# Tuning an antibody against a bacterial protein, variant by variant

The target is a predicted pPIWI-associating nuclease group 2 domain-containing protein from Gammaproteobacteria, possibly just one domain of it: MVIESLEDKIHDSVISTAVSAIPESLSLLAPHVFVDYSEVEEIECTAIDHEFIYVTATGTVHVDQEYGPKDDSCTISTSYPFSLEMKAHVANPDDFSVVGEELNVDTSSWYE

The starting binder is an antibody Fv: VH: QVQLVQSGAEVKKPGSSVKVSCKASGYTSDLRYLHWVRQAPGQGLEWIGYIDLYYGLTEYNQKFKDKATITADESTNTAYMELSSLRSEDTAVYYCARFLAGFDYWGQGTLVTVSS VL: DIQMTQSPSTLSASVGDRVTITCSASSSVKYLHWYQQKPGKAPKLLIYTTKRRASGVPARFSGSGSGTEFTLTISSLQPDDFATYYCHQQRSRLSTFGQGTKVEVK

Here is the predicted structure of the unmutated complex.
């Protein structure tokens, strides 16, 4: 179980989640929201029980917020903190999967 | 696995148009951005544009803005690229590719030959 | 538009050599991707987000760099590695490729 391998899984999970189902906090920012990339900044073990090892990954997701009509739109590039909870069975500590349905993105800075 | 299967090779006369298809199958749940890339004989890769299958939006490389039109049929998971006013320099292999974190899946390519 | 320039355009090498290919961007880019292409085949993703190996890519391939300067390194060239290599950036869903580097038998 190497940090590099888990970071890769987290990065892929952030992108896959954002592509498949844009988090509501992001979708509320603009009529069209595109996730551009993400950066994993910290991975922390948050719990261990008799079955699972739980980790929380935090970092930054970068998005484009697109406004206006199709032929005269403007794009604002923004970034927000994310968190993603994952777990692995103690017998298979390299096999992490996402806990819950969606990426948690803190867009509060957009609203001041 | 996602598979991208493109339509067959085309031979066209100058001034005509061609429509290339790219059908996605397999695990398509995270297929959102589908791009088109061309490669002229002996040349490198050139990005043409993409379609966002979620919003139905397109963007183009400025070089191809008056040449290519990208569309999709969501019911069949098929994207299309139409090339208009074909000229001999449009002879190339045209690829479709999925972008997630890099272009991780590519179609097999469609050779379009433009000759008299 | 961001222009991507690869160096060298062609490289002659022997099995076992350490091969380094560089990619320069006309302005700062966040992440860079690398592809391998053999004649008659579609490109294959090697490295994404500057340094991450795609699934099934051998450990002898590595990527590095930041800003405007990026490298692809093959630590010990194998017979399967004779191919053309492309760098690629994508920002705000718009893509640019380098012109390619052909690695051929010395």
């Amino acid at each position: 179980m190497v940090i590099e391998s888990l970071e890769d899984k987290i990065h892929d999970s952030v992108i896959s989640t954002a592509v498949s189902a844009i988090p509501e906090s992001l979708s509320l920012l603009a009529p069209h929201v595109f996730v551009d990339y993400s950066e994993v900044e910290e991975i922390e073990c948050t719990a261990i029980d008799h079955e699972f090892i739980y980790v929380t990954a935090t970092g930054t997701v970068h998005v484009d917020q697109e406004y206006g009509p199709k032929d005269d739109s403007c794009t604002i590039s923004t970034s927000y903190p994310f968190s993603l909870e994952m777990k692995a069975h103690v017998a298979n500590p390299d096999d992490f999967s996402v806990v819950g349905e969606e990426l948690n993105v803190d867009t509060s800075s957009w609203y001041e | 696995q996602v598979q991208l299967v493109q339509s067959g090779a085309e031979v066209k006369k100058p001034g005509s148009s061609v429509k290339v298809s790219c059908k996605a199958s397999g695990y398509t749940s995270d297929l959102r951005y589908l791009h088109w890339v061309r490669q002229a004989p002996g040349q490198g890769l050139e990005w043409i544009g993409y379609i966002d299958l979620y919003y139905g939006l397109t963007e183009y490389n400025q070089k191809f803005k008056d040449k290519a039109t990208i569309t999709a049929d969501e019911s069949t998971n098929t994207a299309y690229m139409e090339l208009s006013s074909l000229r001999s320099e449009d002879t190339a292999v045209y690829y479709c590719a999925r972008f997630l974190a890099g272009f991780d899946y590519w179609g097999q390519g469609t050779l379009v030959t433009v000759s008299s | 538009d961001i222009q991507m320039t690869q160096s060298p355009s062609t490289l002659s090498a022997s099995v076992g050599d350490r091969v380094t290919i560089t990619c320069s961007a006309s302005s700062s880019v966040k992440y860079l991707h690398w592809y391998q292409q053999k004649p008659g085949k579609a490109p294959k993703l090697l490295i994404y987000t500057t340094k991450r190996r795609a699934s099934g890519v051998p450990a002898r391939f590595s990527g590095s760099g930041s800003g405007t300067e990026f490298t692809l390194t093959i630590s010990s060239l194998q017979p399967d590695d004779f191919a053309t290599y492309y760098c690629h950036q994508q920002r705000s869903r718009l893509s640019t490729f380098g012109q390619g580097t052909k690695v051929e038998v010395k």

The site spans a helical stretch including D12, I15 and V19, and strands carrying H32 through Y37 and D64. It mixes hydrophobic patches with acidic side chains.

Antibody residues take H: or L: for the heavy or light chain, unprefixed residues belong to the target, and numbering runs sequentially along each chain. All structures and effects on binding come from prediction, not laboratory measurement. The starting Fv is our first lead.

## 1. CDR-H2, CDR-H3 and CDR-L3

Is combining H:L57->I, H:F99->Y and L:Q90->N predicted to strengthen or weaken binding? To weaken it greatly, leaving no reliable pose. Only H:L57 has a steady target contact in the lead, against H32. Isoleucine's earlier branching might spoil that fit, but this variant cannot separate the mutations.

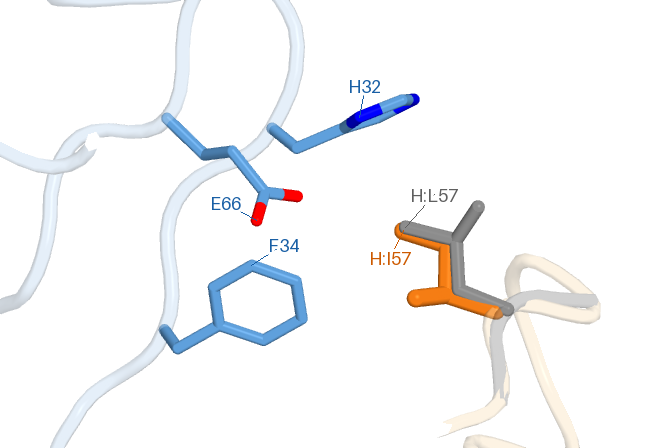
H:L57->I near H32, F34 and E66, with the old side chain gray, the new one orange and target residues blue. Throughout, dashed lines are the polar contacts of just the one model drawn; only those that persist from model to model count as bonds in the text.

## 2. CDR-L1

Does L:Y31->V weaken or strengthen the modelled association? It weakens it sharply. The tyrosine lies against Y37 and hydrogen-bonds to the S38 backbone. Valine has neither ring nor hydroxyl, which may explain why the complex becomes uncertain.

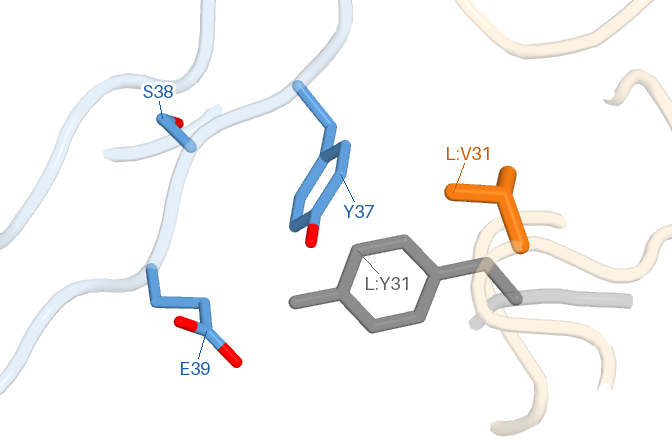
L:Y31->V beside Y37, S38 and E39.

## 3. The light-chain framework

Would L:Y48->S be expected to lose grip on the target? Yes, badly, with no dependable pose remaining. Though outside the CDRs, L:Y48 hydrogen-bonds to D12. Serine keeps a hydroxyl but is probably too short to deliver it.

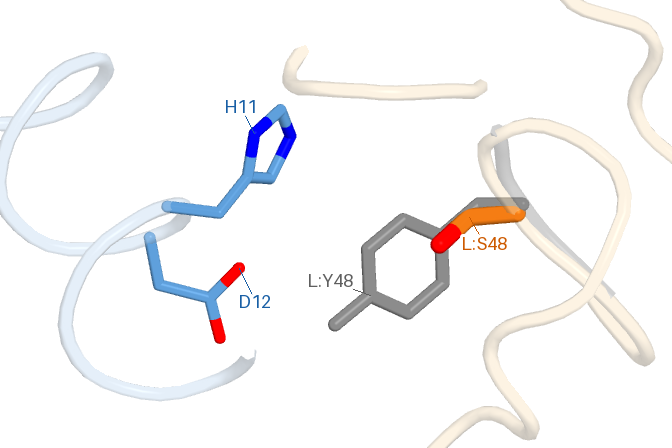
L:Y48->S beside H11 and D12.

## 4. CDR-H2, CDR-L1 and CDR-L3

Do H:Y54->L, L:Y31->F and L:S92->N together hurt predicted binding? Yes, severely. In the lead, H:Y54 rests on I22, L:Y31 bonds to the S38 backbone, and L:S92 hydrogen-bonds to D36 and D64. Phenylalanine lacks tyrosine's hydroxyl, but without a trustworthy pose any of these mutations could be responsible.

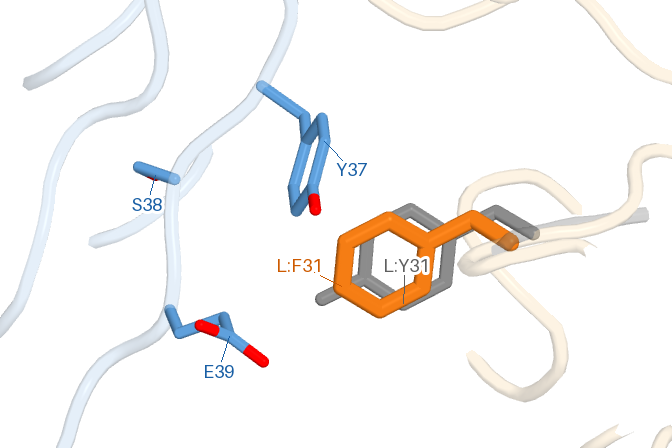
L:Y31->F near Y37, S38 and E39.

## 5. Across the light chain

Does combining L:Y31->F, L:Y48->F and L:R93->L hurt or help modelled binding? It hurts a great deal, and the docking becomes unreliable. The mutations strip polar groups that bond with the S38 backbone, D12 and D64, respectively. Greasy replacements plausibly suit these partners poorly, though their individual costs are unknown.

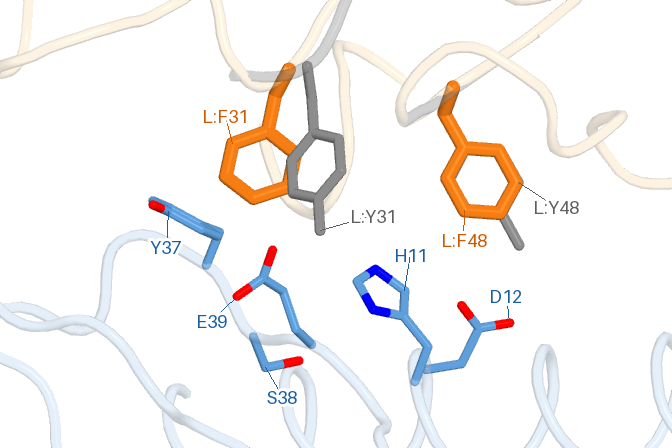
L:Y31->F and L:Y48->F with H11, D12, Y37, S38 and E39.

## 6. CDR-H2

What does H:L57->N do to the predicted interaction? It loosens it drastically, and no clear pose emerges. Asparagine is about leucine's size but polar, so the packing against H32 may depend on leucine's particular nonpolar shape.

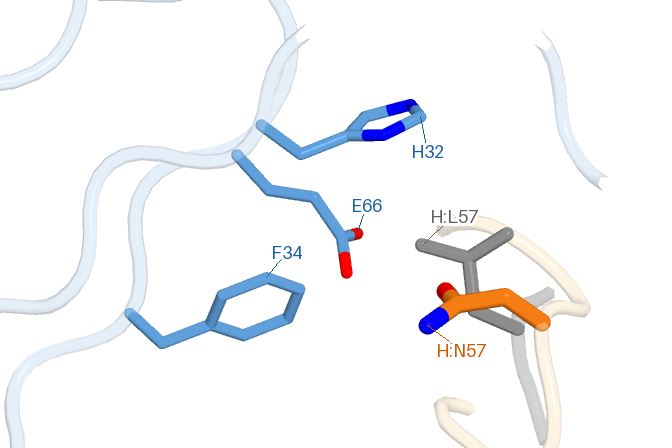
H:L57->N near H32, F34 and E66.

## 7. CDR-H2 and CDR-L1

Are H:Y55->F, L:K30->L and L:Y31->I together predicted to strengthen or weaken binding? To weaken it markedly, with no settled pose. The lead's tyrosines hydrogen-bond to the backbone at V33 and S38, while L:K30 forms a salt bridge with E39. None of the new side chains can do those jobs, although we cannot tell which loss matters most.

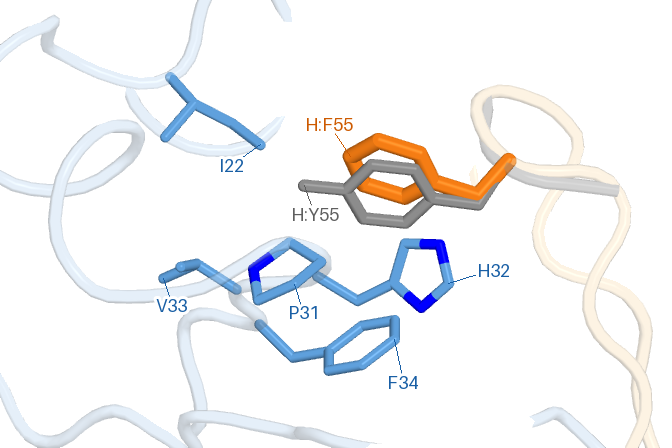
H:Y55->F among I22, P31, H32, V33 and F34.

## 8. CDR-H1

Does H:D30->G weaken or strengthen the computed association? It weakens it greatly, leaving the placement in doubt. The aspartate only grazes S16, V19 and S20, so contacts hardly explain this. Glycine may make the loop too flexible.

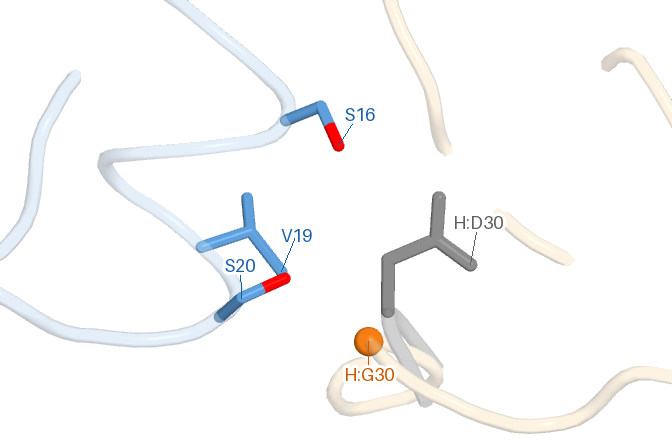
H:D30->G near S16, V19 and S20.

## 9. CDR-H1 again

Would H:D30->Y be expected to lose grip? Yes, heavily, again without a credible pose. A bulky ring fares as poorly as glycine, suggesting that aspartate offers something specific, perhaps to loop shape, that its faint contacts do not reveal.

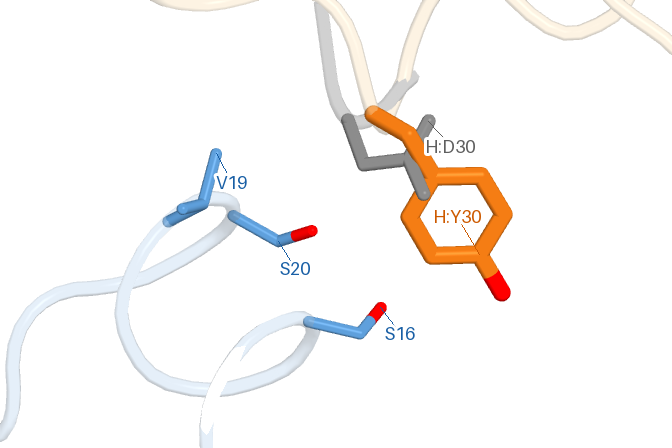
H:D30->Y near S16, V19 and S20.

## 10. Further along CDR-H1

Does H:R32->D hurt predicted binding? Yes, severely, and the Fv can no longer be placed reliably. Arginine lies against V19 and hydrogen-bonds to the V33 backbone. Aspartate likely lacks the reach, and it brings negative charge to an acidic target.

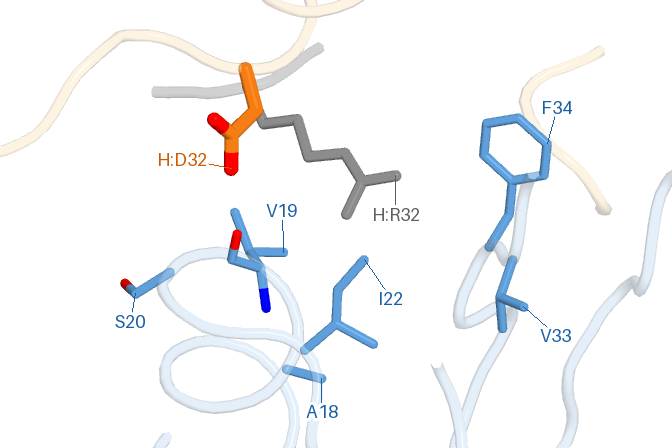
H:R32->D near V19, I22, V33 and F34.

## 11. CDR-H3 and CDR-L3

Does combining H:F99->Y, H:A101->N and L:S92->P hurt or help modelled binding? It helps greatly, and this variant becomes the current lead. H:N101 packs against I15, where alanine only brushed H11. H:Y99, like the phenylalanine before it, has no steady target contact. L:P92 gives up serine's hydrogen bonds to D36 and D64 and only skims the surface.

Nearby, L:Y31 now packs against D36 and hydrogen-bonds to it. L:K30 trades its E39 salt bridge for one with D36, and L:R93 loses its bridge to D64. Better packing at I15 or a stiffer CDR-L3 could underlie the gain, but no mutation can be credited alone.

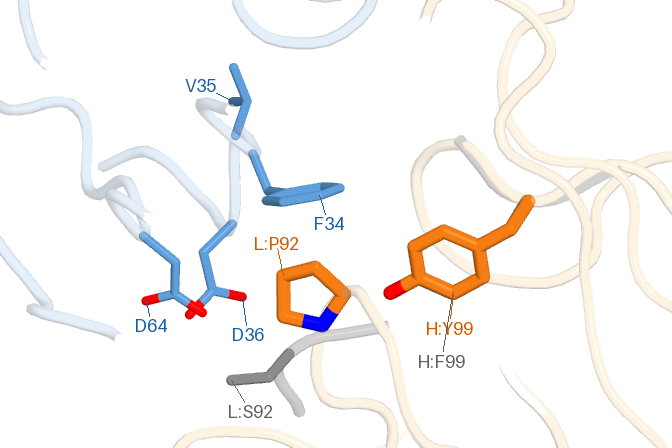
L:S92->P and H:F99->Y with F34, V35, D36 and D64.

## 12. CDR-H2, CDR-L1 and CDR-L3

What do H:L57->Y, L:Y31->W and L:R91->T together do to the predicted interaction? They loosen it sharply, leaving no convincing pose. Larger rings might crowd H:L57's spot on H32 and L:Y31's on D36 and Y37. L:R91 has no steady target contact in the current lead, and its share is unknown.

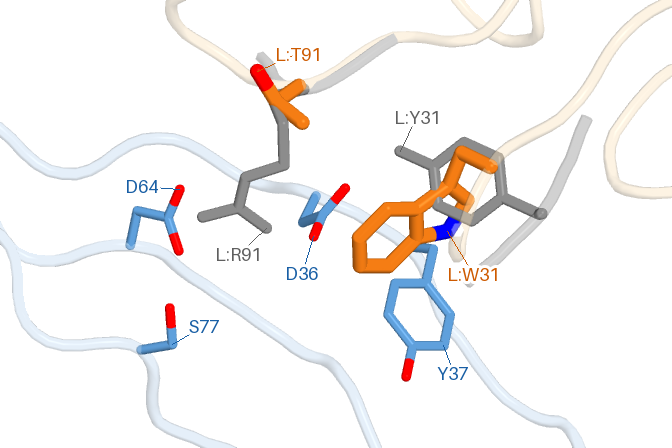
L:Y31->W and L:R91->T with D36, Y37, D64 and S77.

## 13. CDR-H2

Is H:Y55->S predicted to strengthen or weaken binding? To weaken it, clearly though not drastically. Tyrosine packs against H32 and hydrogen-bonds to the V33 backbone, while serine keeps no steady contact. The hydroxyl apparently needs the ring to carry it to the target.

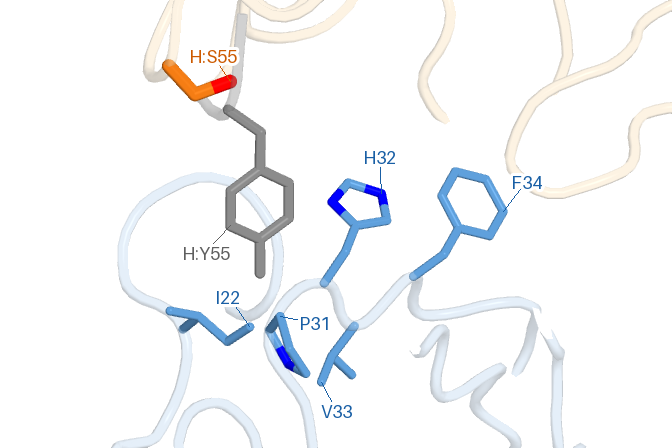
H:Y55->S among I22, P31, H32, V33 and F34.

## 14. CDR-H1 and CDR-L1

Do H:D30->S, L:K30->V and L:Y31->R together weaken or strengthen the modelled association? They weaken it greatly, and the pose becomes uncertain. In the current lead, H:D30 hydrogen-bonds to S16, while L:K30 and L:Y31 both engage D36 and Y37. Moving the positive charge one position along evidently does not make up for the combined changes.

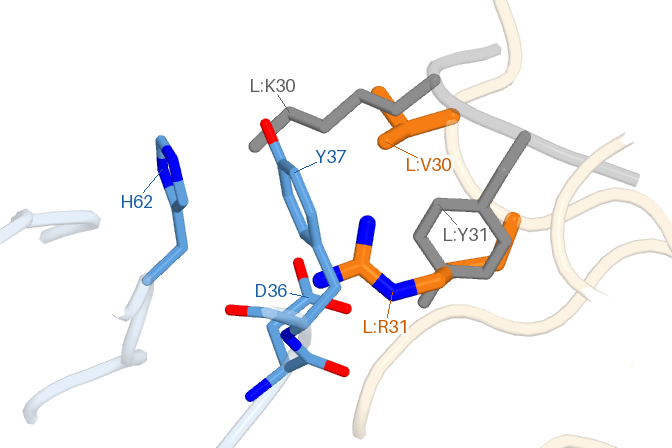
L:Y31->R and L:K30->V near D36, Y37 and H62.

## 15. CDR-H3

Would H:N101->L be expected to lose grip? Yes, by a wide margin. Leucine keeps the I15 contact and adds packing against D12, but L:Y31 loses its hold on D36. A greasy side chain beside a carboxylate may be unfavorable and may shift the Fv.

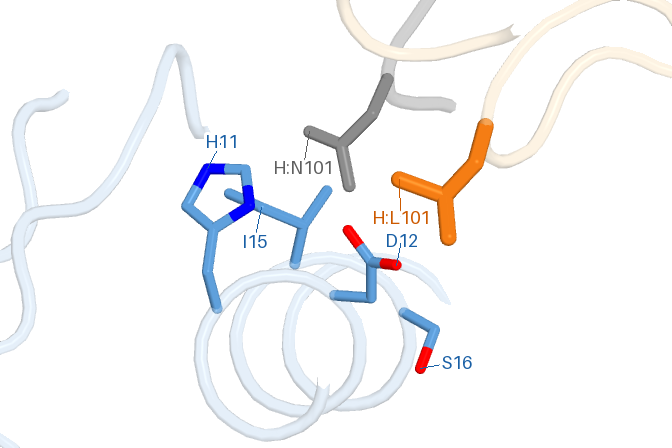
H:N101->L among H11, D12, I15 and S16.

## 16. CDR-H1 and CDR-H2

Do H:R32->K, H:Y33->W and H:Y55->F together hurt predicted binding? Yes, badly, with no reliable docking. The originals contact V19, F34 and H32, respectively, and H:Y55 also bonds to the V33 backbone. Each swap looks conservative, yet together they alter reach, bulk and hydrogen bonding on one patch.

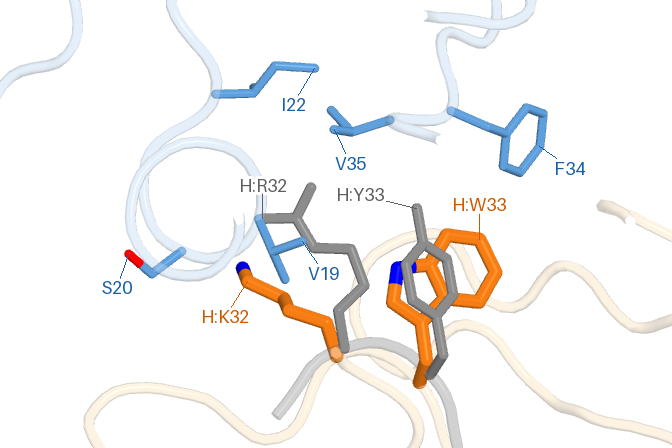
H:Y33->W and H:R32->K near V19, I22 and F34.

## 17. CDR-L3

Does L:Q90->N hurt or help modelled binding? It plainly helps, and the variant becomes the current lead. Neither side chain makes steady target contact, so the effect is probably indirect, through loop shape. L:R91 now packs against D36, L:R93 regains its D64 salt bridge, and H:T58 hydrogen-bonds to K70.

Both this mutation and H:F99->Y appeared in variant 1. That casts suspicion on H:L57->I, though the backgrounds differ.

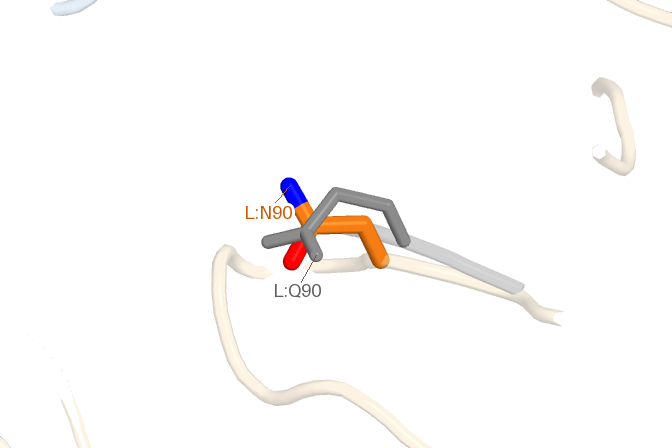
L:Q90->N, with no target residue close enough to draw.

## The resulting design

Variant 17 is the best overall, carrying H:F99->Y, H:A101->N, L:Q90->N and L:S92->P. It has a confidently modelled interface and is predicted to bind far better than the starting Fv.

Its sequence is: VH: QVQLVQSGAEVKKPGSSVKVSCKASGYTSDLRYLHWVRQAPGQGLEWIGYIDLYYGLTEYNQKFKDKATITADESTNTAYMELSSLRSEDTAVYYCARYLNGFDYWGQGTLVTVSS VL: DIQMTQSPSTLSASVGDRVTITCSASSSVKYLHWYQQKPGKAPKLLIYTTKRRASGVPARFSGSGSGTEFTLTISSLQPDDFATYYCHQNRPRLSTFGQGTKVEVK

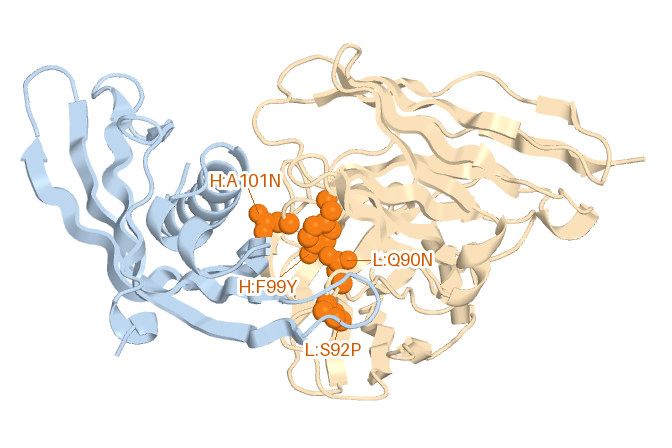
The whole final complex, with the target pale blue, the binder pale orange and side chains that differ from the start as orange spheres.

## What this target wants

On the heavy chain, the predictions favor long or aromatic side chains over the target's hydrophobic patches: H:R32 and H:L100 on V19, H:Y33 on F34, H:Y54 on I22, and H:Y55 and H:L57 on H32. H:R32 and H:Y55 also hydrogen-bond to the V33 backbone. Along the helix, they favor small polar residues, with H:D30 bonding to S16 and H:N101 bonding to H11 while touching I15.

On the light chain, they favor tyrosines and arginines facing acids. L:Y31 bonds to D36 and L:Y48 to D12, while L:R52 pairs with D8, L:R91 with D36 and D64, and L:R93 with D64 and E66. L:N90 seems to support this from behind. Some of these roles rest only on modelled contacts or combined mutations.

The predictions argue against shrinking the tyrosines at L:31, L:48 and H:55, replacing H:D30 or H:L57, making H:32 acidic, or putting leucine at H:101 beside D12.